The target is a Ca2+-binding RTX toxin-like protein from Thermocatellispora tengchongensis.

Target sequence: MSRARHALTALVLSAAALTTATALAAPAYAVGGATVSVQSGIMIVQGTAESDTIEINPVSGGVSVSAPASQRVTPSTGCFTVTPSKVTCTGVSSIQVNLFGGDDNGNNNTSLPTIMAGSLGGDTLSGGDGRDDLRGGRGNDVLDGSGGIDVIDGGLDIDTCTGESEVNCER

Starting minibinder sequence: SEEEEDEAIEQAFWSVIITGIANGESPSELLKQLETLYEELKKQDPDYDQRFIDDVYKTSEVFARFIQ

Predicted structure:
Amino acid sequence: MSRARHALTALVLSAAALTTATALAAPAYAVGGATVSVQSGIMIVQGTAESDTIEINPVSGGVSVSAPASQRVTPSTGCFTVTPSKVTCTGVSSIQVNLFGGDDNGNNNTSLPTIMAGSLGGDTLSGGDGRDDLRGGRGNDVLDGSGGIDVIDGGLDIDTCTGESEVNCER
Amino acid sequence: SEEEEDEAIEQAFWSVIITGIANGESPSELLKQLETLYEELKKQDPDYDQRFIDDVYKTSEVFARFIQ
Repeated sequence: MSRARHALTALVLSAAALTTATALAAPAYAVGGATVSVQSGIMIVQGTAESDTIEINPVSGGVSVSAPASQRVTPSTGCFTVTPSKVTCTGVSSIQVNLFGGDDNGNNNTSLPTIMAGSLGGDTLSGGDGRDDLRGGRGNDVLDGSGGIDVIDGGLDIDTCTGESEVNCER
Repeated sequence: SEEEEDEAIEQAFWSVIITGIANGESPSELLKQLETLYEELKKQDPDYDQRFIDDVYKTSEVFARFIQ
């Protein structure tokens, strides 16, 4: 067993002691398709370990999260199905997205405050007109803050960034 | 593999965040938990890619601070 796996095993036990009640309930990344929920006004979008394409749009009375027809989006608390690849959520005041592994494409077309993390893989992230924080993670990422006041962090490896406030961007 | 270890690190930090949001924890409570995880991970595996661990931790702090 590698030293990293040994350390992570010990950390899981320590984290379980700190967050025991809910850490047992949820996998970190989604399986079968991205998942979406709303908790305390925060819309939480969790990608899969594979390539995800996610588009976030304002709709009457809420926010929609959609994927191509070849992918699925699964609603949870505060969200409901429009199609197998599209959900709508209500009560949203901010958005948090983690796309995890795979080469992902995330596009926020809302003006809501948003954080999007690409995490692992070569990701393409685009923020809307609101205040956005785009974080590439590991891999060669493309980050476009678009309008509004944005914070862009390319992360590790070679990243291409367009935005007002950029760090760790090479192109 | 290094990919599996990267995924495990990402999942560990993210689990703290989503669990904290679900439990109604404050940003200060979440930040303390993230710092504990960060320090423990760096201590137990000092030879692993420290820049990656630092990046995941910093990103996790951003998520925690967005909680109102």

Every structure and binding outcome here comes from a model, and none has been measured.

Carrying Ala22Glu/Phe66Trp, the binder is predicted to bind about as well as the starting design, which remains the current lead. On helix 3, Trp66 keeps phenylalanine's contacts with target Pro113, Thr114 and Ile115 and extends to Arg131 and Asp133. Glu22, on helix 1, finds no lasting partner. Covering more surface brings no evident benefit here.

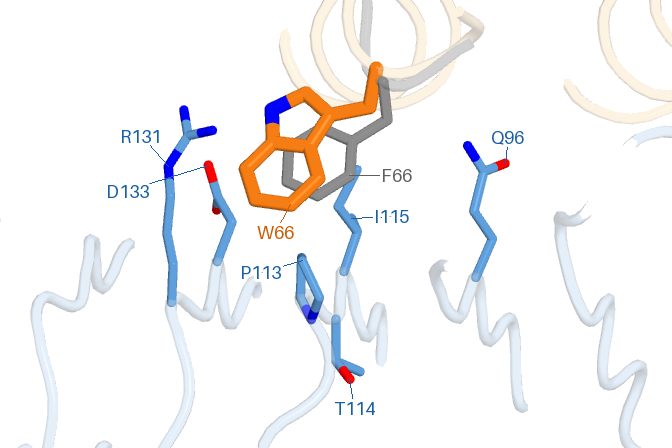
Phe66Trp, with the old side chain gray, the new one orange, and target residues including Pro113, Ile115 and Asp133 blue. Dashes in these pictures mark polar contacts in a single prediction; some don't hold up in repeat predictions, and the text doesn't count them.

Modeling suggests that, upon Thr36Tyr/Ile67Gln, the binder loses much of its affinity, and it can no longer be placed reliably. Thr36 on helix 2 had no stable contact, whereas Ile67, just past helix 3, lay against target Ile42. Making that hydrophobic contact polar may be the cost, though the two mutations are not separated.

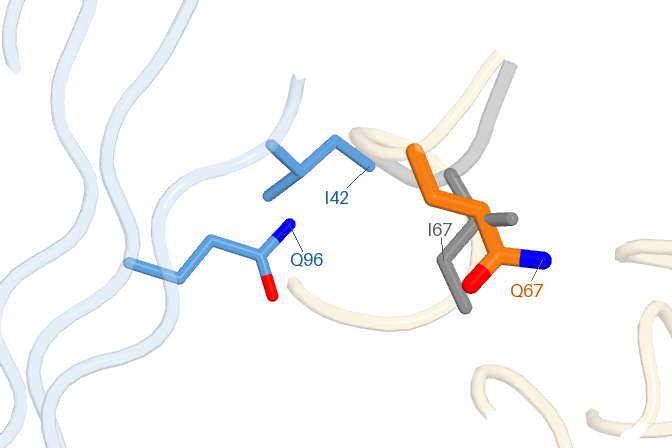
Ile67Gln beside target Ile42 and Gln96.

Ile17Val/Glu25Leu/Phe52Tyr is likely detrimental to binding, relative to the current lead. Tyr52 on helix 3 meets target Leu120, Arg138 and Leu156, just as phenylalanine did. Binder position 17 still grazes target Gln96, and loop position 25 stays out of the interface. The contacts do not explain this decline.

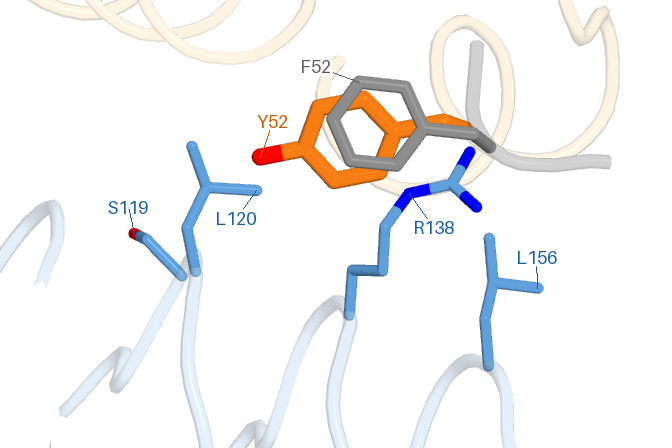
Phe52Tyr among target Leu120, Arg138 and Leu156.

Per the model, Glu7Pro/Pro46Gly/Phe66Leu/Ile67Phe probably impairs recognition of the target severely. Leu66 gives up the target's Pro113 to Ile115 patch, and Phe67 leaves target Ile42, so the binder's tail loses much of its hold. Pro7 still touches target Leu120, but proline may strain helix 1. Loop position 46 makes no steady contact either way.

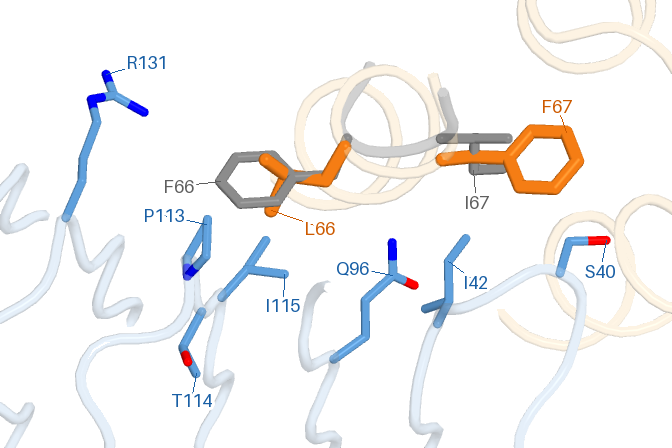
Phe66Leu/Ile67Phe near target Ile42, Gln96 and Ile115.

When Ser15Asp/Glu40Gly/Tyr48Trp/Lys58Met is introduced into the current lead, predicted binding declines sharply. Trp48 reaches from its loop to target Leu8, but Gly40 nearly lets go of target Leu11, and glycine may loosen helix 2. Positions 15 and 58 were only marginally engaged. Elsewhere, binder Trp14 loses both its packing and its hydrogen bond with target Gln46, another possible cost.

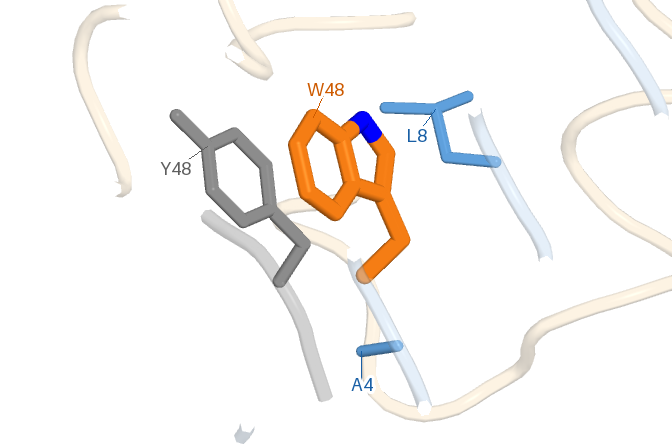
Tyr48Trp with target Ala4 and Leu8.

Under Glu4Gln/Glu5Ser/Phe63Thr/Ile67Leu, the computed affinity moves far downward, and no trustworthy bound arrangement emerges. In the current lead, Glu4 and Glu5 lie by the target's N-terminus, and Ile67 meets target Ile42. Phe63 on helix 3 covers target Gln96, Val97, Ile115 and Ala117. With both ends of the binder altered together, we cannot assign the loss to one mutation.

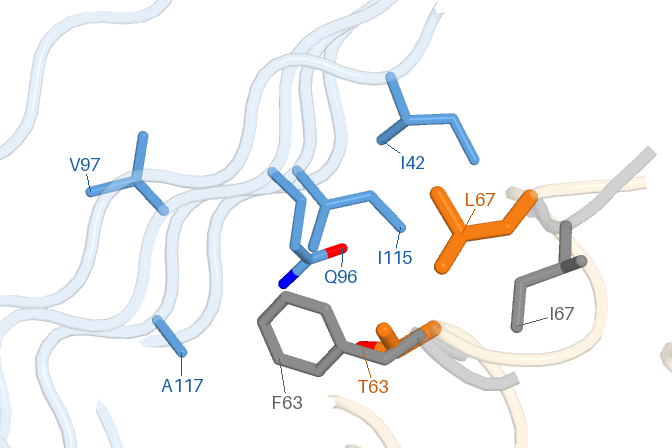
Phe63Thr/Ile67Leu with target Ile42, Gln96, Val97 and Ile115.

Carrying Ile18Val/Gly24Lys/Arg51Lys/Phe66Arg, the binder is improved in predicted binding and becomes the current lead. Arg66 retains target Ile115 while releasing Pro113 and Thr114; its long stem can offer nonpolar contact while its charged tip tolerates water. Val18 and Lys51 remain light contacts, loop residue Lys24 now brushes target Ser40, and binder Asp55 gains target Leu156. The credit belongs to the set.

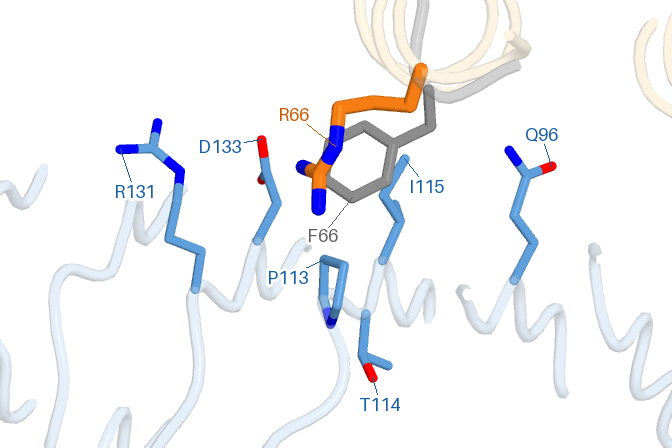
Phe66Arg near target Pro113, Thr114, Ile115 and Asp133.

Modeling suggests that, upon Glu10Asn/Lys58Arg, the binder retains about the same affinity, so neither mutation is kept from this step. On helix 1, the shorter Asn10 stays against target Phe100 and hydrogen-bonds to Ser119, but no longer reaches Leu120. Arg58 only skims target Arg135. The polar gain may simply offset the lost packing.

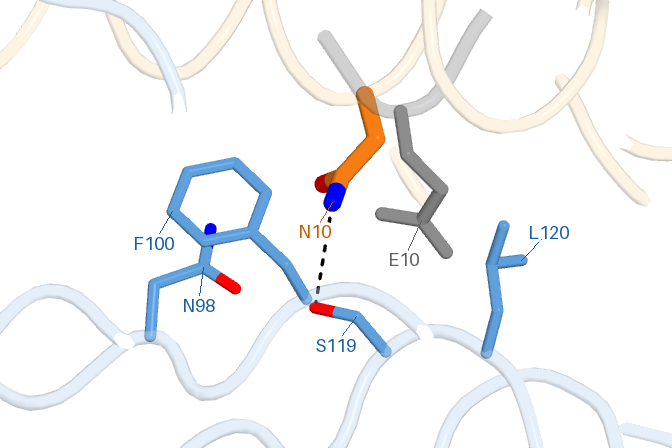
Glu10Asn beside target Phe100, Ser119 and Leu120.

Asp6Trp/Trp14Gln/Gln33Met/Asp45Tyr is likely very detrimental to binding, and the model settles on no dependable complex. On helix 1, Trp14 had spanned target Ile44, Gln46, Asn98 and Phe100, while Asp6 formed a salt bridge with target Arg138. Positions 33 and 45 contributed little contact, so the plausible losses are the broad aromatic ring, the charge pair, or both.

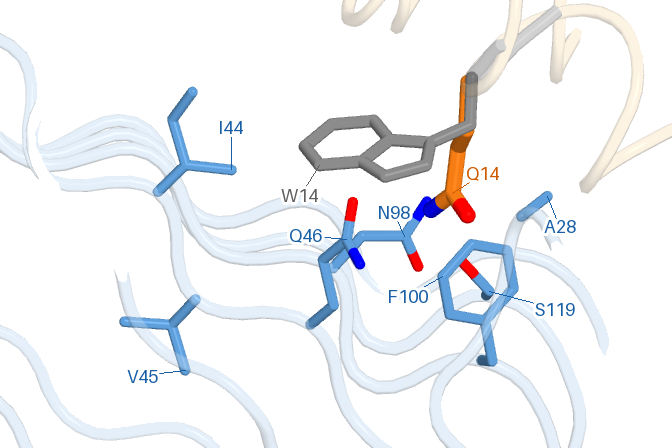
Trp14Gln, laid onto the earlier design's pose, with target Ile44, Gln46, Asn98 and Phe100.

Per the model, Glu5Arg/Thr59Arg probably impairs recognition of the target. Position 5 has no stable partner before or after. On helix 3, Arg59 trades threonine's hydrogen bond to target Arg135 for one to Ser119 and also touches Gly137. It still lies against target Arg135, so crowding two positive side chains together may outweigh the new contacts.

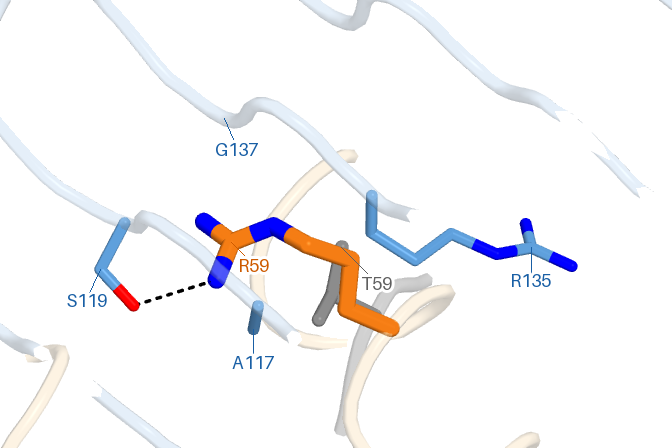
Thr59Arg with target Ser119, Arg135 and Gly137.

When Glu5Phe/Glu25Phe is introduced, predicted binding holds steady, and the current lead stays. Phe5 picks up target His6 and Ala7, while Phe25 remains unengaged in its loop. Extra hydrophobic contact near the target's N-terminus seems to buy little.

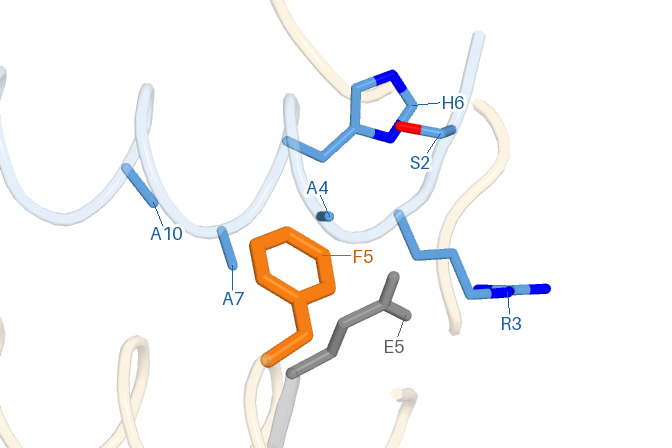
Glu5Phe beside target His6 and Ala7.

Under Val16Glu/Asn23His/Lys51Tyr/Asp55Ser, the modeled affinity drops steeply. On helix 3, Ser55 keeps target Leu156 and removes a negative charge near target Asp153, which might have seemed helpful. Tyr51 only grazes that same leucine, and helix 1 positions 16 and 23 make fleeting contacts at most. These small interface changes leave the large loss unexplained.

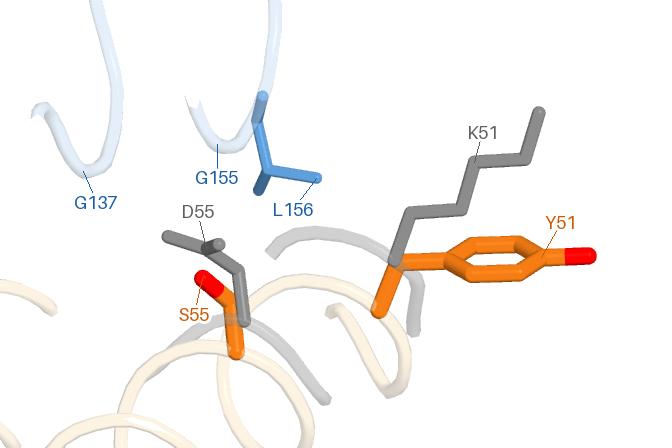
Lys51Tyr/Asp55Ser near target Gly137, Gly155 and Leu156.

Carrying Gln11Val/Gln44Asn/Phe52Leu/Phe63Asn, the binder is essentially unchanged in predicted binding, and the set is not adopted. Val11 loses target Tyr29, Asn44 stays peripheral, and Leu52 holds target Arg138 and Leu156 but not Leu120. Asn63 keeps target Ile115 and the backbone hydrogen bond to Gln96, and adds further hydrogen bonding to that glutamine. Apparently neither position 52 nor 63 strictly needs a ring.

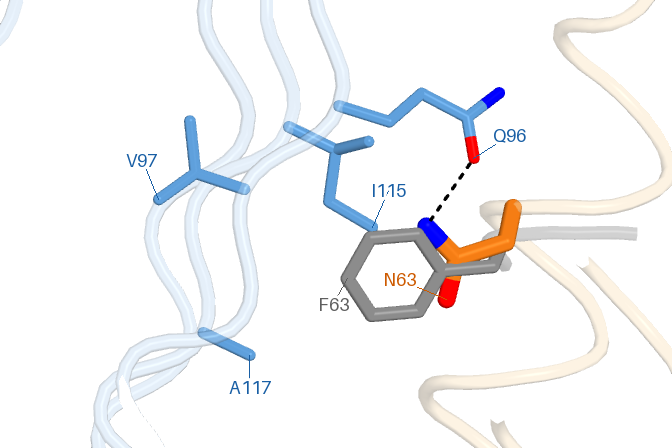
Phe63Asn with target Gln96, Ile115 and Ala117.

Modeling suggests that, upon Glu10Asn/Phe52Tyr/Lys58Arg, the binder keeps roughly its affinity, leaving the current lead in place. Asn10 now hydrogen-bonds to target Asn98, Tyr52 preserves phenylalanine's partners, and Arg58 remains marginal. This step adds only Phe52Tyr to an earlier neutral pair, so the extra hydroxyl appears tolerated.

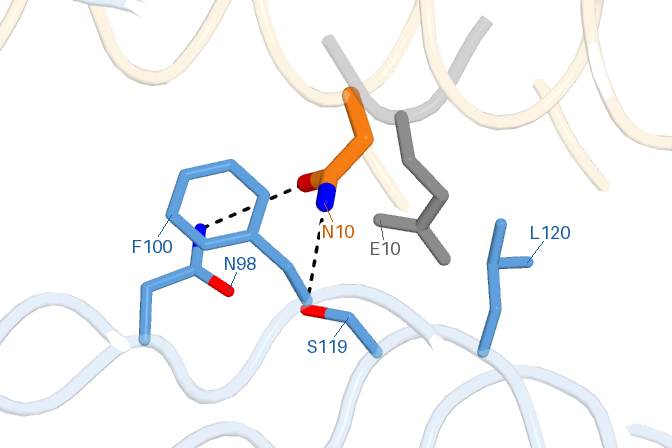
Glu10Asn beside target Asn98 and Phe100.

Glu10Asn/Val62Ala is likely beneficial for binding, and this design becomes the current lead. Asn10 rests on target Phe100 and hydrogen-bonds to Ser119. On helix 3, the smaller Ala62 draws back from target Ile115, Asp133 and Arg135, while binder Arg66 gains contact with that aspartate. Binder Thr59 loses its hydrogen bond to target Arg135, evidently an affordable loss. Earlier sets containing Asn10 were neutral, so alanine may help by making room, although those sets also carried Lys58Arg.

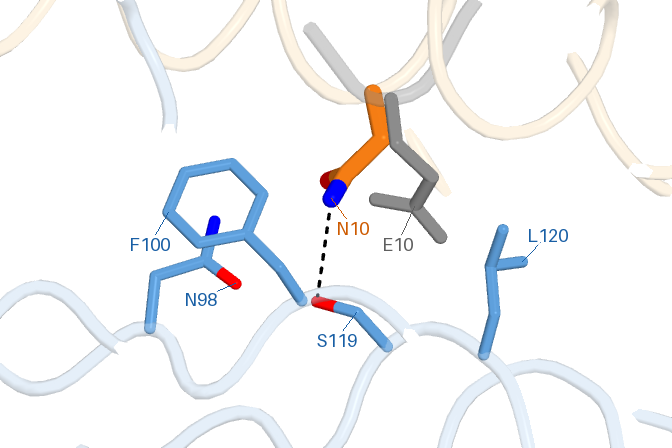
Glu10Asn among target Asn98, Phe100, Ser119 and Leu120.

Per the model, Ala12Glu/Asn23Gln/Leu37Lys/Leu41Tyr probably leaves recognition intact, and the current lead stands. Glu12 on helix 1 gives up target Val12, Tyr41 on helix 2 gives up target Leu8, and positions 23 and 37 lose their faint contacts. Again, the target's N-terminal stretch appears to matter little.

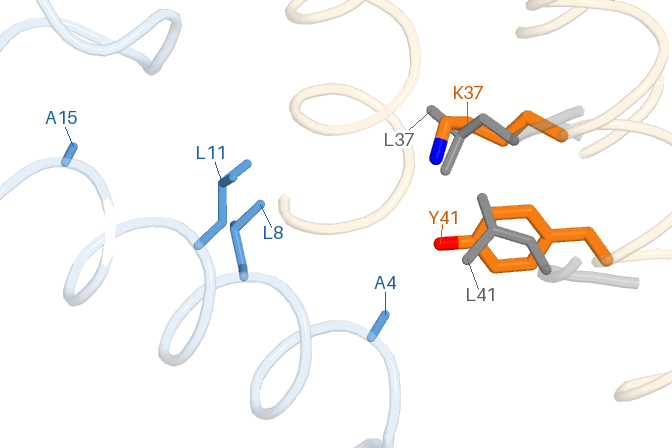
Leu37Lys/Leu41Tyr with target Leu8, Leu11 and Ala15.

When Phe52Tyr/Phe63Met is introduced into the current lead, computed binding stays about level, and the pair is set aside. Tyr52 again keeps the same neighbors. Met63 releases target Val97 and Ala117 but preserves packing against Gln96 and Ile115, along with the backbone hydrogen bond to Gln96. As with asparagine here, those remaining contacts seem sufficient.

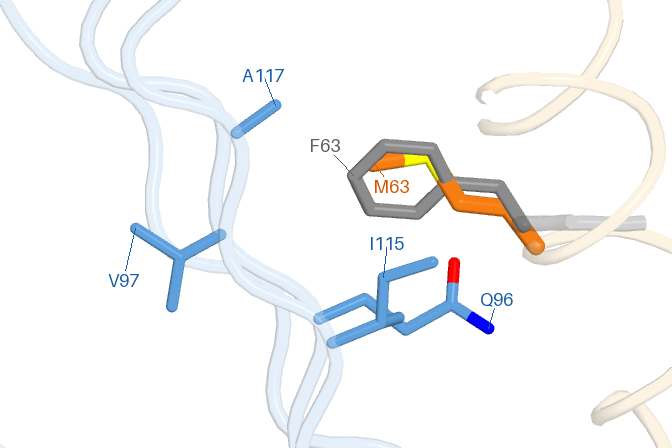
Phe63Met with target Gln96, Val97, Ile115 and Ala117.

Under Glu7Leu/Phe63Met/Ile67Val, the predicted affinity moves upward, and all three mutations enter the current lead. Leu7 meets target Tyr29, Phe100 and Leu120 as glutamate did, but a nonpolar side chain should suit those neighbors better. Met63 holds target Gln96 and Ile115, and Val67 keeps target Ile42. Binder Asn10 also gains a hydrogen bond to target Asn98, and Trp14 reaches target Val97. Met63 was neutral alongside Tyr52, which points toward positions 7 or 67 without proving either.

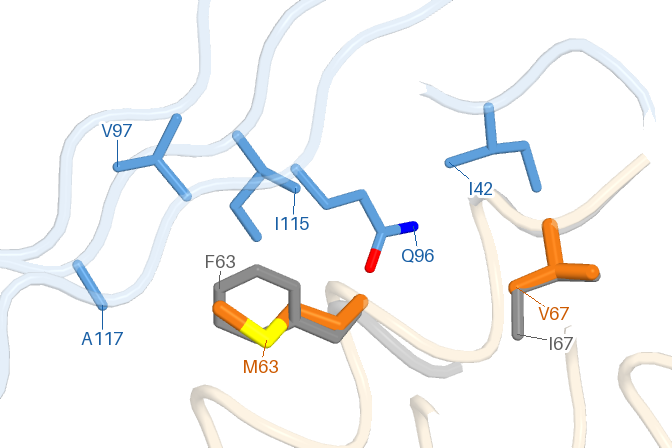
Phe63Met/Ile67Val near target Ile42, Gln96 and Ile115.

Carrying Glu3Val/Phe52Asp/Lys58Tyr/Arg66Trp, the binder is greatly impaired in predicted binding and shifts on the target. Position 3 remains peripheral, but Tyr58 and Trp66 forfeit salt bridges to target Asp153 and Asp133, respectively. Asp52 leaves target Leu120 and pairs with Arg138, while binder Asp49 loses its own bridge to that arginine. Broken charge pairs and lost hydrophobic contact could both contribute, despite tryptophan's wider reach.

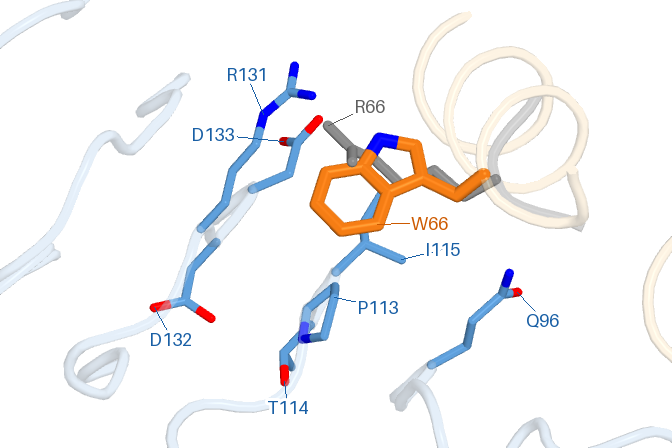
Arg66Trp with target Pro113, Ile115, Arg131 and Asp133.

The best design overall carries Glu7Leu/Glu10Asn/Ile18Val/Gly24Lys/Arg51Lys/Val62Ala/Phe63Met/Phe66Arg/Ile67Val. It is predicted to bind far better than the start, with a confidently modeled interface.

Final sequence: SEEEEDLAINQAFWSVIVTGIANKESPSELLKQLETLYEELKKQDPDYDQKFIDDVYKTSEAMARRVQ

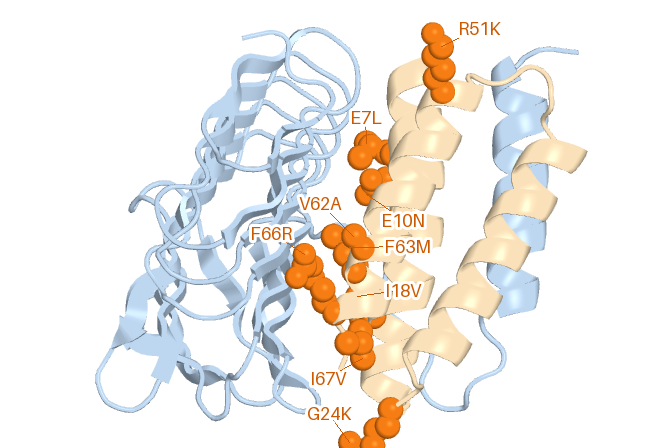
The whole final complex, with the target pale blue, the binder pale orange, and side chains that differ from the start as orange spheres.

So what does this target want? The predictions favor an interface carried by helices 1 and 3. On helix 1, they favor Trp14 spread across target Ile44, Gln46, Asn98 and Phe100, with aliphatic Val18 and Ile21 also meeting target Ile44. Nonpolar Leu7 sits among target Tyr29, Phe100 and Leu120, and a neutral amide at position 10 bonds to target Asn98 and Ser119. Acidic residues at binder positions 6 and 49 pair with target Arg138.

On helix 3, the predictions favor a hydrophobic or aromatic side chain at 52, threonine over arginine at 59, and a small residue at 62. Position 63 accepts phenylalanine, methionine or asparagine against target Gln96 and Ile115. Lys58 and Arg66 complement target Asp153 and Asp133, and valine or isoleucine at 67 covers target Ile42.

The predictions disfavor sets that remove Trp14 and Asp6, put a charge at 52 while breaking nearby salt bridges, or pull the binder's tail off the target, and they show little reward for contacts with the target's N-terminal stretch. Because every step changes several residues together, each single-position preference remains an inference.